Scientist: The binder covers a mostly helical patch on a DUF1330 domain-containing protein from Pseudomonadota.

The target is: MTALVLIDLTVHDLPAMTHYEGSVIALARRFGGKPLVKELHPEIIEGQWSPTWLVVLEFPNRQAVRDFYDAPDYQPLKAMRQTAATSNGLIVVGE

The starting nanobody is: EVQLVESGGGLVQPGGSLTLSCAASGSTSSIFVMAWYRQAPGKKRELVAGIFSDGRTVYADSVKGRFTISRDNAKNSVYLQMNSLRAEDTAVYYCAVMLGFFDGELHWGQGTLVTVSS

Modelled complex:
Amino acid sequence: MTALVLIDLTVHDLPAMTHYEGSVIALARRFGGKPLVKELHPEIIEGQWSPTWLVVLEFPNRQAVRDFYDAPDYQPLKAMRQTAATSNGLIVVGE
Amino acid sequence: EVQLVESGGGLVQPGGSLTLSCAASGSTSSIFVMAWYRQAPGKKRELVAGIFSDGRTVYADSVKGRFTISRDNAKNSVYLQMNSLRAEDTAVYYCAVMLGFFDGELHWGQGTLVTVSS
Repeated sequence: MTALVLIDLTVHDLPAMTHYEGSVIALARRFGGKPLVKELHPEIIEGQWSPTWLVVLEFPNRQAVRDFYDAPDYQPLKAMRQTAATSNGLIVVGE
Repeated sequence: EVQLVESGGGLVQPGGSLTLSCAASGSTSSIFVMAWYRQAPGKKRELVAGIFSDGRTVYADSVKGRFTISRDNAKNSVYLQMNSLRAEDTAVYYCAVMLGFFDGELHWGQGTLVTVSS
């Protein structure tokens, strides 16, 4: 079942985030991941959630997402992202 | 193709120090990330420290304050100064590099053994 990773970012170091994005997209592709959405001006339909930087990645399944997050290749990139942004992320599995 | 040569491993007493070195050679003009990983027997390989082309550094919590990573971009070399060594630091240490901003793949050295004996 296809899995989506939804990431809500508050970026406070844009140059570092730009370097991170280039490398992480290339790495994600090796795990079957694809960028679907990068939205910097989400239109709020309802509720009080007011994200300012949304990313959606699609993976073949939940295990592919976990394999990506556990990859040695991702660990330095993850550490860089954590210095450049505050993030919330989750996995959603489709039908 | 990139080639990595590690050096500086050896036997050291607890509380001692070692400096690991790694030189990268090959057809690249710039290296985005240079990093040190370690693998103790029966354990997964873990990130110890990384340094980016812009000089930013990251460290595993277990080594913060004791280890310092640095790089020499002209020589395509990365160094790990390891101080206040403990038995738990015993492992094979691997140099790794990530080429270019859009590569996303680590290239690995052969490893150098560090033994901290009580």

How do they meet?

Colleague: Structures and binding changes here are all computed, not measured. Numbering runs sequentially along each chain, without an antibody scheme. The binder's CDR loops reach target residues including Asp13, His19, Ser23, Arg30 and Met80, while its framework rests on target Pro72, Gln75 and Pro76.

Scientist: Each trial builds on the best design so far, the reference. Is M98F/E105R an upgrade over the start?

Colleague: No, it's a large predicted downgrade. Binder Met98 originally lies against target Leu77, and Glu105 against target Arg30. The variant has no reliable placement, so contacts cannot say which substitution hurts.

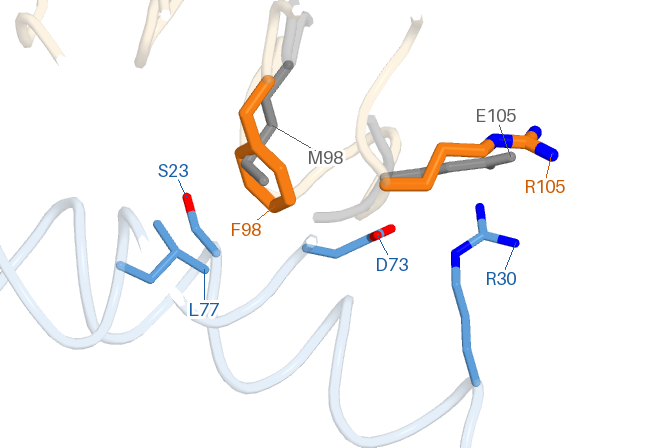
M98F/E105R near target Arg30 and Leu77, with old side chains gray, new ones orange and target residues blue. Throughout, dashed lines are the polar contacts of just the one model drawn; the description keeps to bonds found in a majority of the models.

Scientist: Would V33L leave binding unaffected?

Colleague: No, predicted binding rises. Valine only grazes target Pro76, whereas the longer leucine settles against its ring. That nonpolar contact probably outweighs losing binder Phe32's contact with target Met80 and binder Asp103's backbone hydrogen bond to target Arg30. V33L is kept.

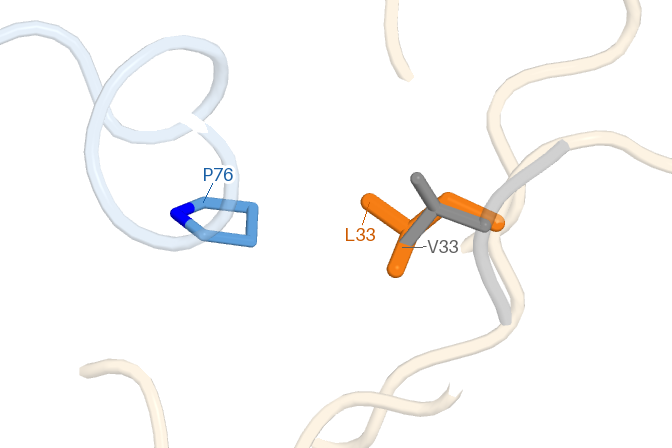
V33L beside target Pro76.

Scientist: Is complex formation favoured or disfavoured by E105D/L106T?

Colleague: Strongly disfavoured, in the prediction. Binder Glu105 normally meets target Arg30, while Leu106 covers target Pro72 and Asp73. Shorter side chains may not reach, but no dependable pose emerges to check.

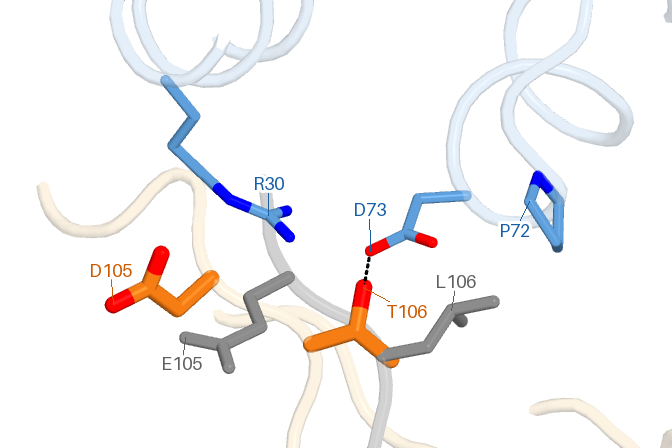
E105D/L106T near target Arg30, Pro72 and Asp73.

Scientist: Which way does binding move with F32H/D54I?

Colleague: Upward, as modelled, and both are kept. Like phenylalanine, binder His32 touches target His19 and Ser23, but its polar ring also hydrogen-bonds to both. Binder Ile54 lies against target His19 and Met80, where aspartate hardly reaches His19. Either substitution could be responsible.

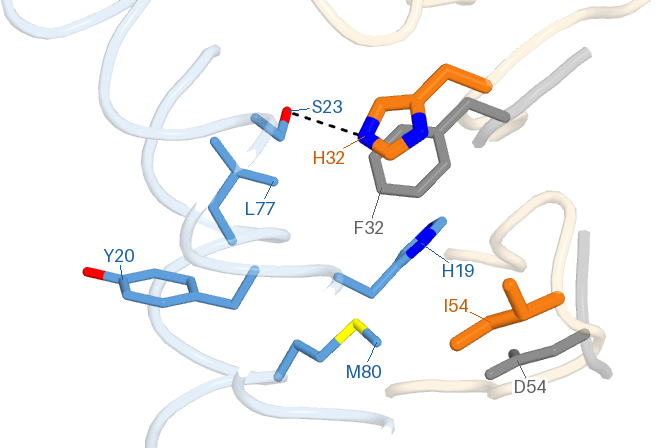
F32H/D54I near target His19, Ser23 and Met80.

Scientist: Tighter or looser after H32Y?

Colleague: Predicted looser. Tyrosine still touches target Ser23 but loses His19 and both hydrogen bonds, and several CDR2 contacts disappear. The larger ring seems to fit poorly in these surroundings.

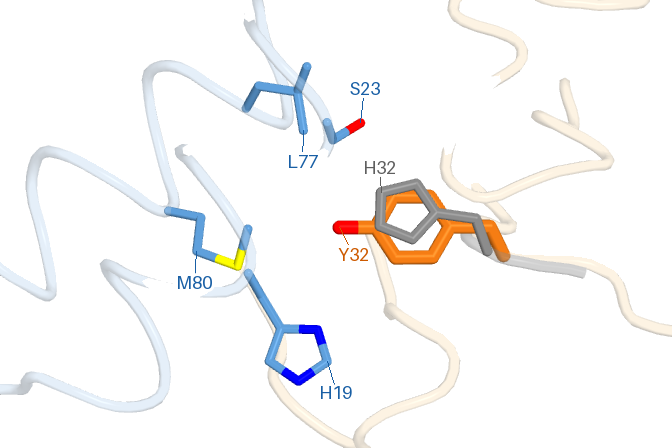
H32Y near target His19 and Ser23.

Scientist: Is R56L an upgrade over the reference?

Colleague: No, a computed downgrade. Leucine preserves the contact with target Met80 but, being uncharged, gives up the salt bridge to target Asp13, which is the likely cost.

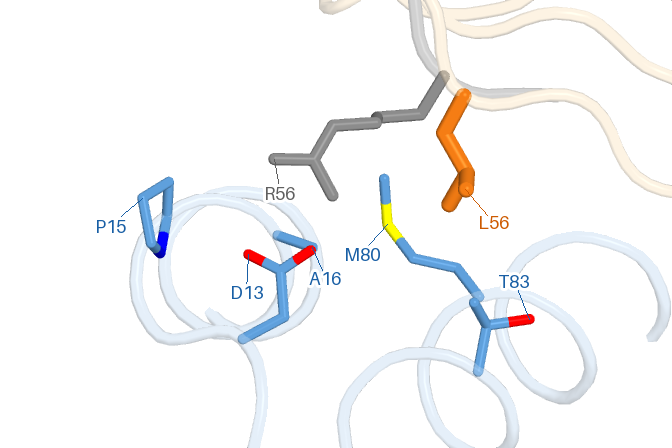
R56L near target Asp13 and Met80.

Scientist: Is it true that I54D/F101S leaves binding unaffected?

Colleague: No, expected binding drops. Aspartate surrenders isoleucine's packing against target His19 and Met80, and serine loses phenylalanine's against target His19 and Gly22. Binder His32 also loses both hydrogen bonds, so blame is hard to divide.

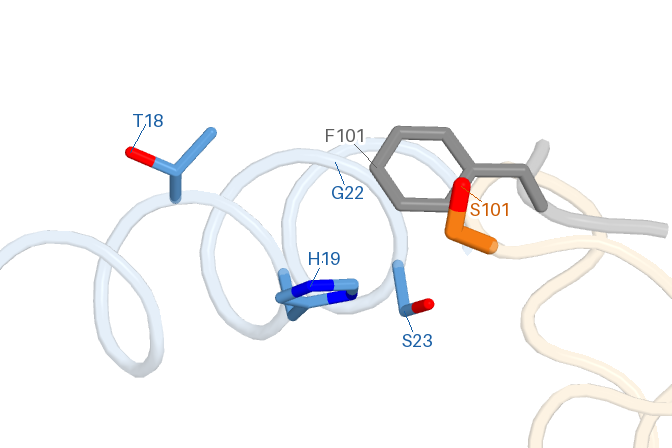
F101S near target His19, Gly22 and Ser23.

Scientist: Does L33F/F101N favour or disfavour the complex?

Colleague: It heavily disfavours the modelled complex. Binder Leu33 normally fits against target Pro76, and Phe101 against target His19 and Gly22. A ring might crowd the proline, but without a credible pose that remains a guess.

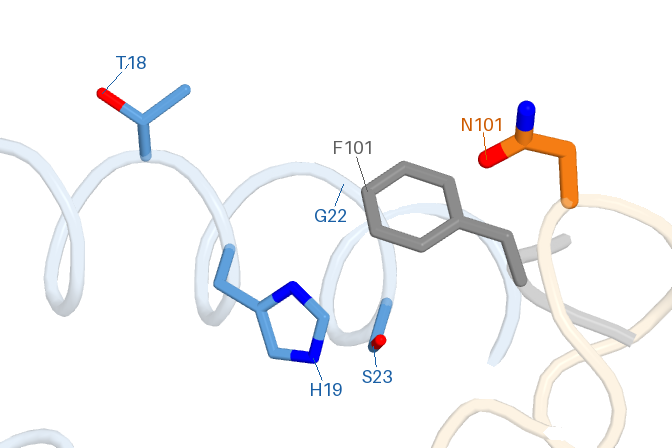
F101N near target His19 and Gly22.

Scientist: What direction does binding take with F101L/D103S?

Colleague: No real change is predicted, so the reference stays. Binder Leu101 retains target His19 while losing Gly22, and Ser103, like the aspartate, only skims the target. An aromatic ring at binder position 101 appears dispensable.

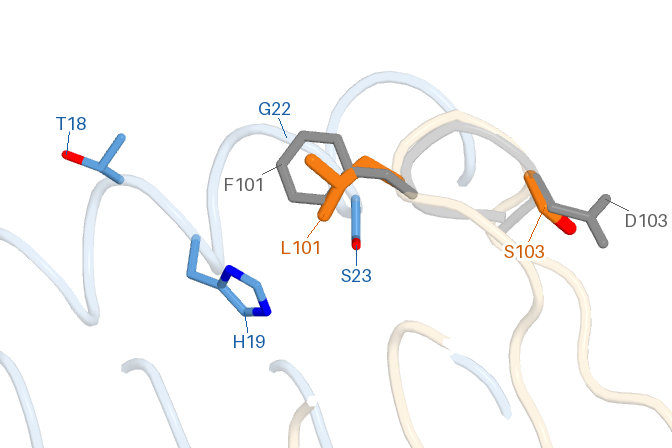
F101L/D103S near target His19 and Gly22.

Scientist: Tighter or looser with F52Y/G104Q?

Colleague: Much looser by prediction, with no trustworthy pose. Binder Phe52 nestles among target His19, Pro76, Leu77 and Met80, and Gly104's backbone hydrogen-bonds to target Arg30. Burying a hydroxyl or restricting the glycine's flexible backbone could each be costly.

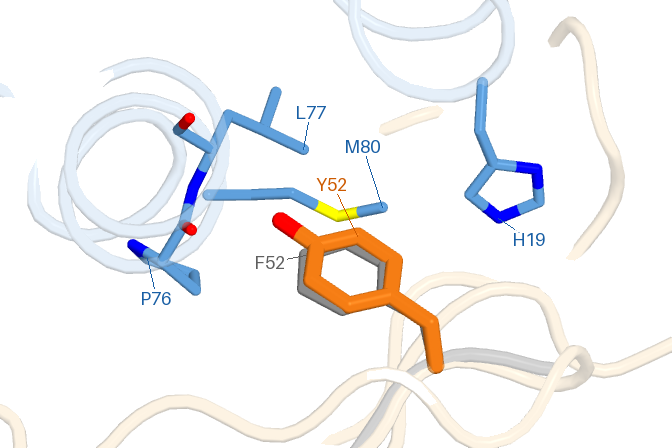
F52Y, laid onto the earlier design's pose, among target His19, Pro76, Leu77 and Met80.

Scientist: Is F102Y/E105R an upgrade?

Colleague: Yes, a predicted upgrade, and both carry forward. The contacts don't explain it: either ring only brushes target Gly22 and Ala26, arginine meets target Arg30 as glutamate does, and binder Ile54 loses target Met80. Arginine's acceptance here casts suspicion on M98F in the first trial.

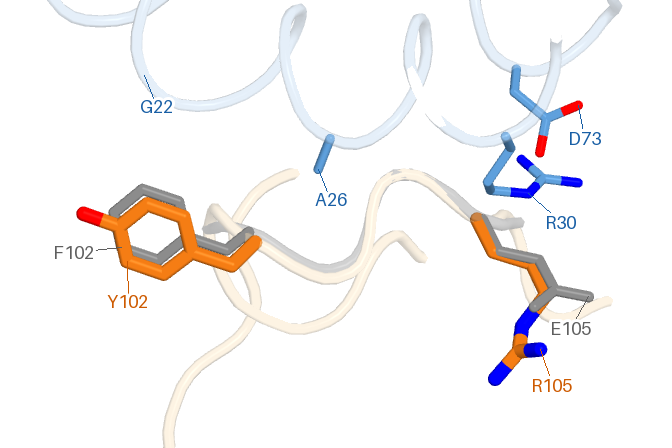
F102Y/E105R near target Gly22, Ala26 and Arg30.

Scientist: Would binding be unaffected by H32Y/V58Y?

Colleague: No, computed binding falls. Binder Tyr32 touches target His19 without histidine's hydrogen bonds. Binder Val58 spans target Pro76, Ala79 and Met80, whereas the bulkier tyrosine keeps only Ala79. Both losses may matter.

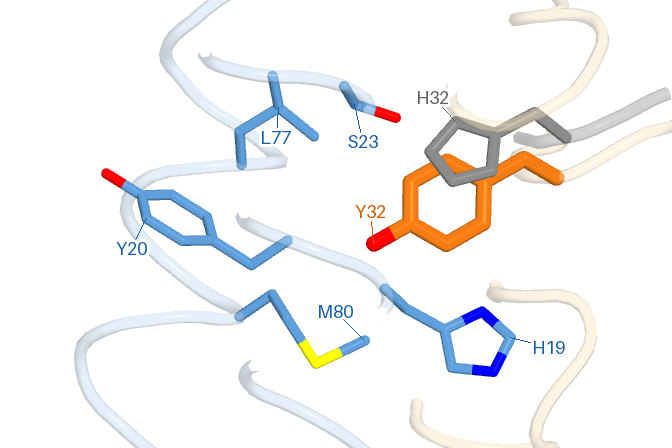
H32Y near target His19, Ser23 and Leu77.

Scientist: Is association favoured or disfavoured by I54V/R105G?

Colleague: Sharply disfavoured, as modelled. Valine keeps isoleucine's contact with target His19. Glycine loses target Arg30, however, and neighbouring binder Gly104 loses its hydrogen bond there. Consecutive glycines may loosen the loop, though neither substitution is tested alone.

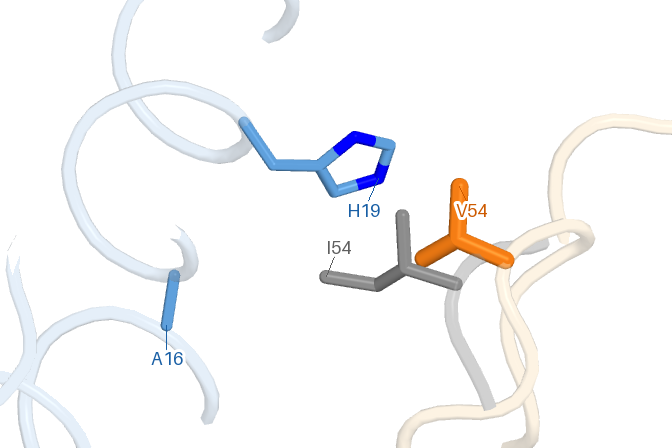
I54V near target Ala16 and His19.

Scientist: Which direction for S53Y/F101W?

Colleague: Steeply downward in predicted binding. Tyrosine loses serine's faint touch on target His19, and tryptophan reaches the same target His19 and Gly22 as phenylalanine. Binder Arg105 also sits near the like-charged target Arg30. These changes hardly explain so large a drop.

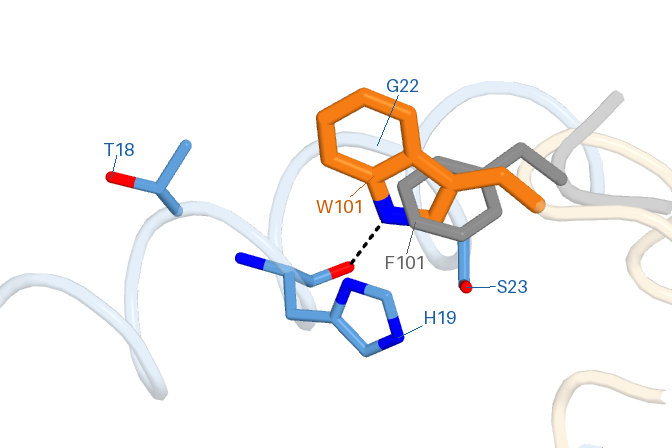
F101W near target His19 and Gly22.

Scientist: Tighter or looser after H32Y/F101S?

Colleague: Predicted tighter, and both are kept. Binder Tyr32 exchanges histidine's hydrogen bonds for one to target His19's backbone, while touching target His19, Ser23 and Leu77. Binder Ser101 trades phenylalanine's packing for a hydrogen bond to target Gly22's backbone and contact with Ser23. Each substitution appears in earlier losing trials, so perhaps the small serine makes room for tyrosine.

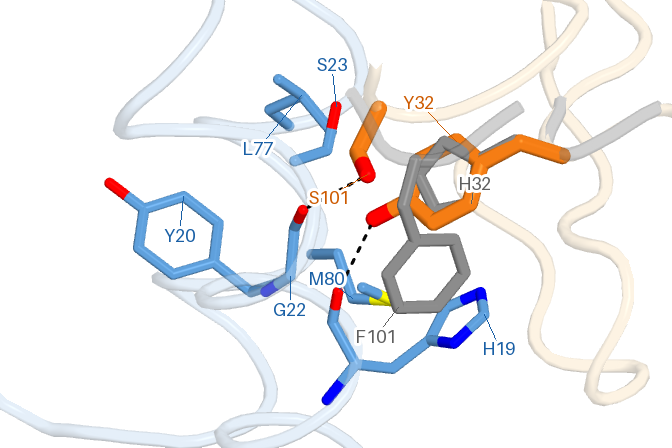
H32Y/F101S near target His19, Gly22, Ser23 and Leu77.

Scientist: Is V58L/L106Q an upgrade?

Colleague: No, a large computed downgrade, without a convincing pose. Leucine may overfill binder Val58's place against target Pro76, Ala79 and Met80, or polar glutamine may poorly replace binder Leu106 over target Pro72 and Asp73.

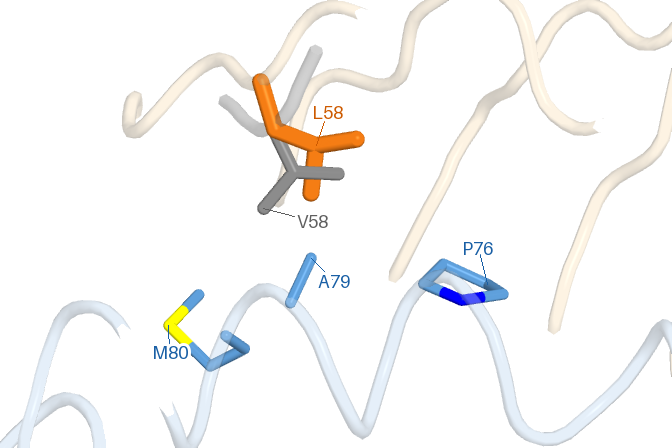
V58L near target Pro76, Ala79 and Met80.

Scientist: Which design is best overall?

Colleague: The one carrying F32Y/V33L/D54I/F101S/F102Y/E105R. Its predicted binding is far better than the start's, with moderate confidence in the interface.

Its sequence is: EVQLVESGGGLVQPGGSLTLSCAASGSTSSIYLMAWYRQAPGKKRELVAGIFSIGRTVYADSVKGRFTISRDNAKNSVYLQMNSLRAEDTAVYYCAVMLGSYDGRLHWGQGTLVTVSS

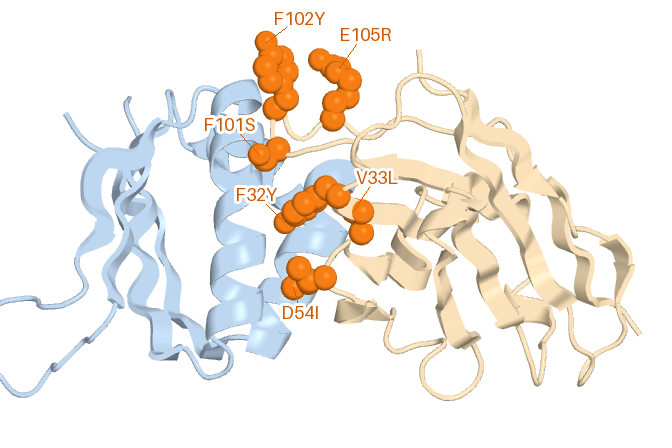
The final complex, with the target pale blue, the binder pale orange and side chains differing from the start as orange spheres.

Scientist: So what does this target want from a binder?

Colleague: The predictions favour closely fitted nonpolar cover from target Pro72 to Met80, supplied by binder Leu33, Phe52, Val58 and Leu106 alongside framework Tyr37, Leu47 and Trp108. Around target His19, Gly22 and Ser23, they favour packing combined with hydrogen bonds: binder Tyr32 paired with a small Ser101, and Ile54 nearby. They also prefer a positive binder Arg56 facing target Asp13, and a long side chain at binder position 105 near target Arg30, where charge alone is a poor guide.

They argue against removing the salt bridge, or placing Tyr32 alongside Phe101 in the binder. Extra bulk at binder positions 52, 53, 58 or 98, shortening 105 and making 106 polar also look risky, although those warnings all come from paired substitutions.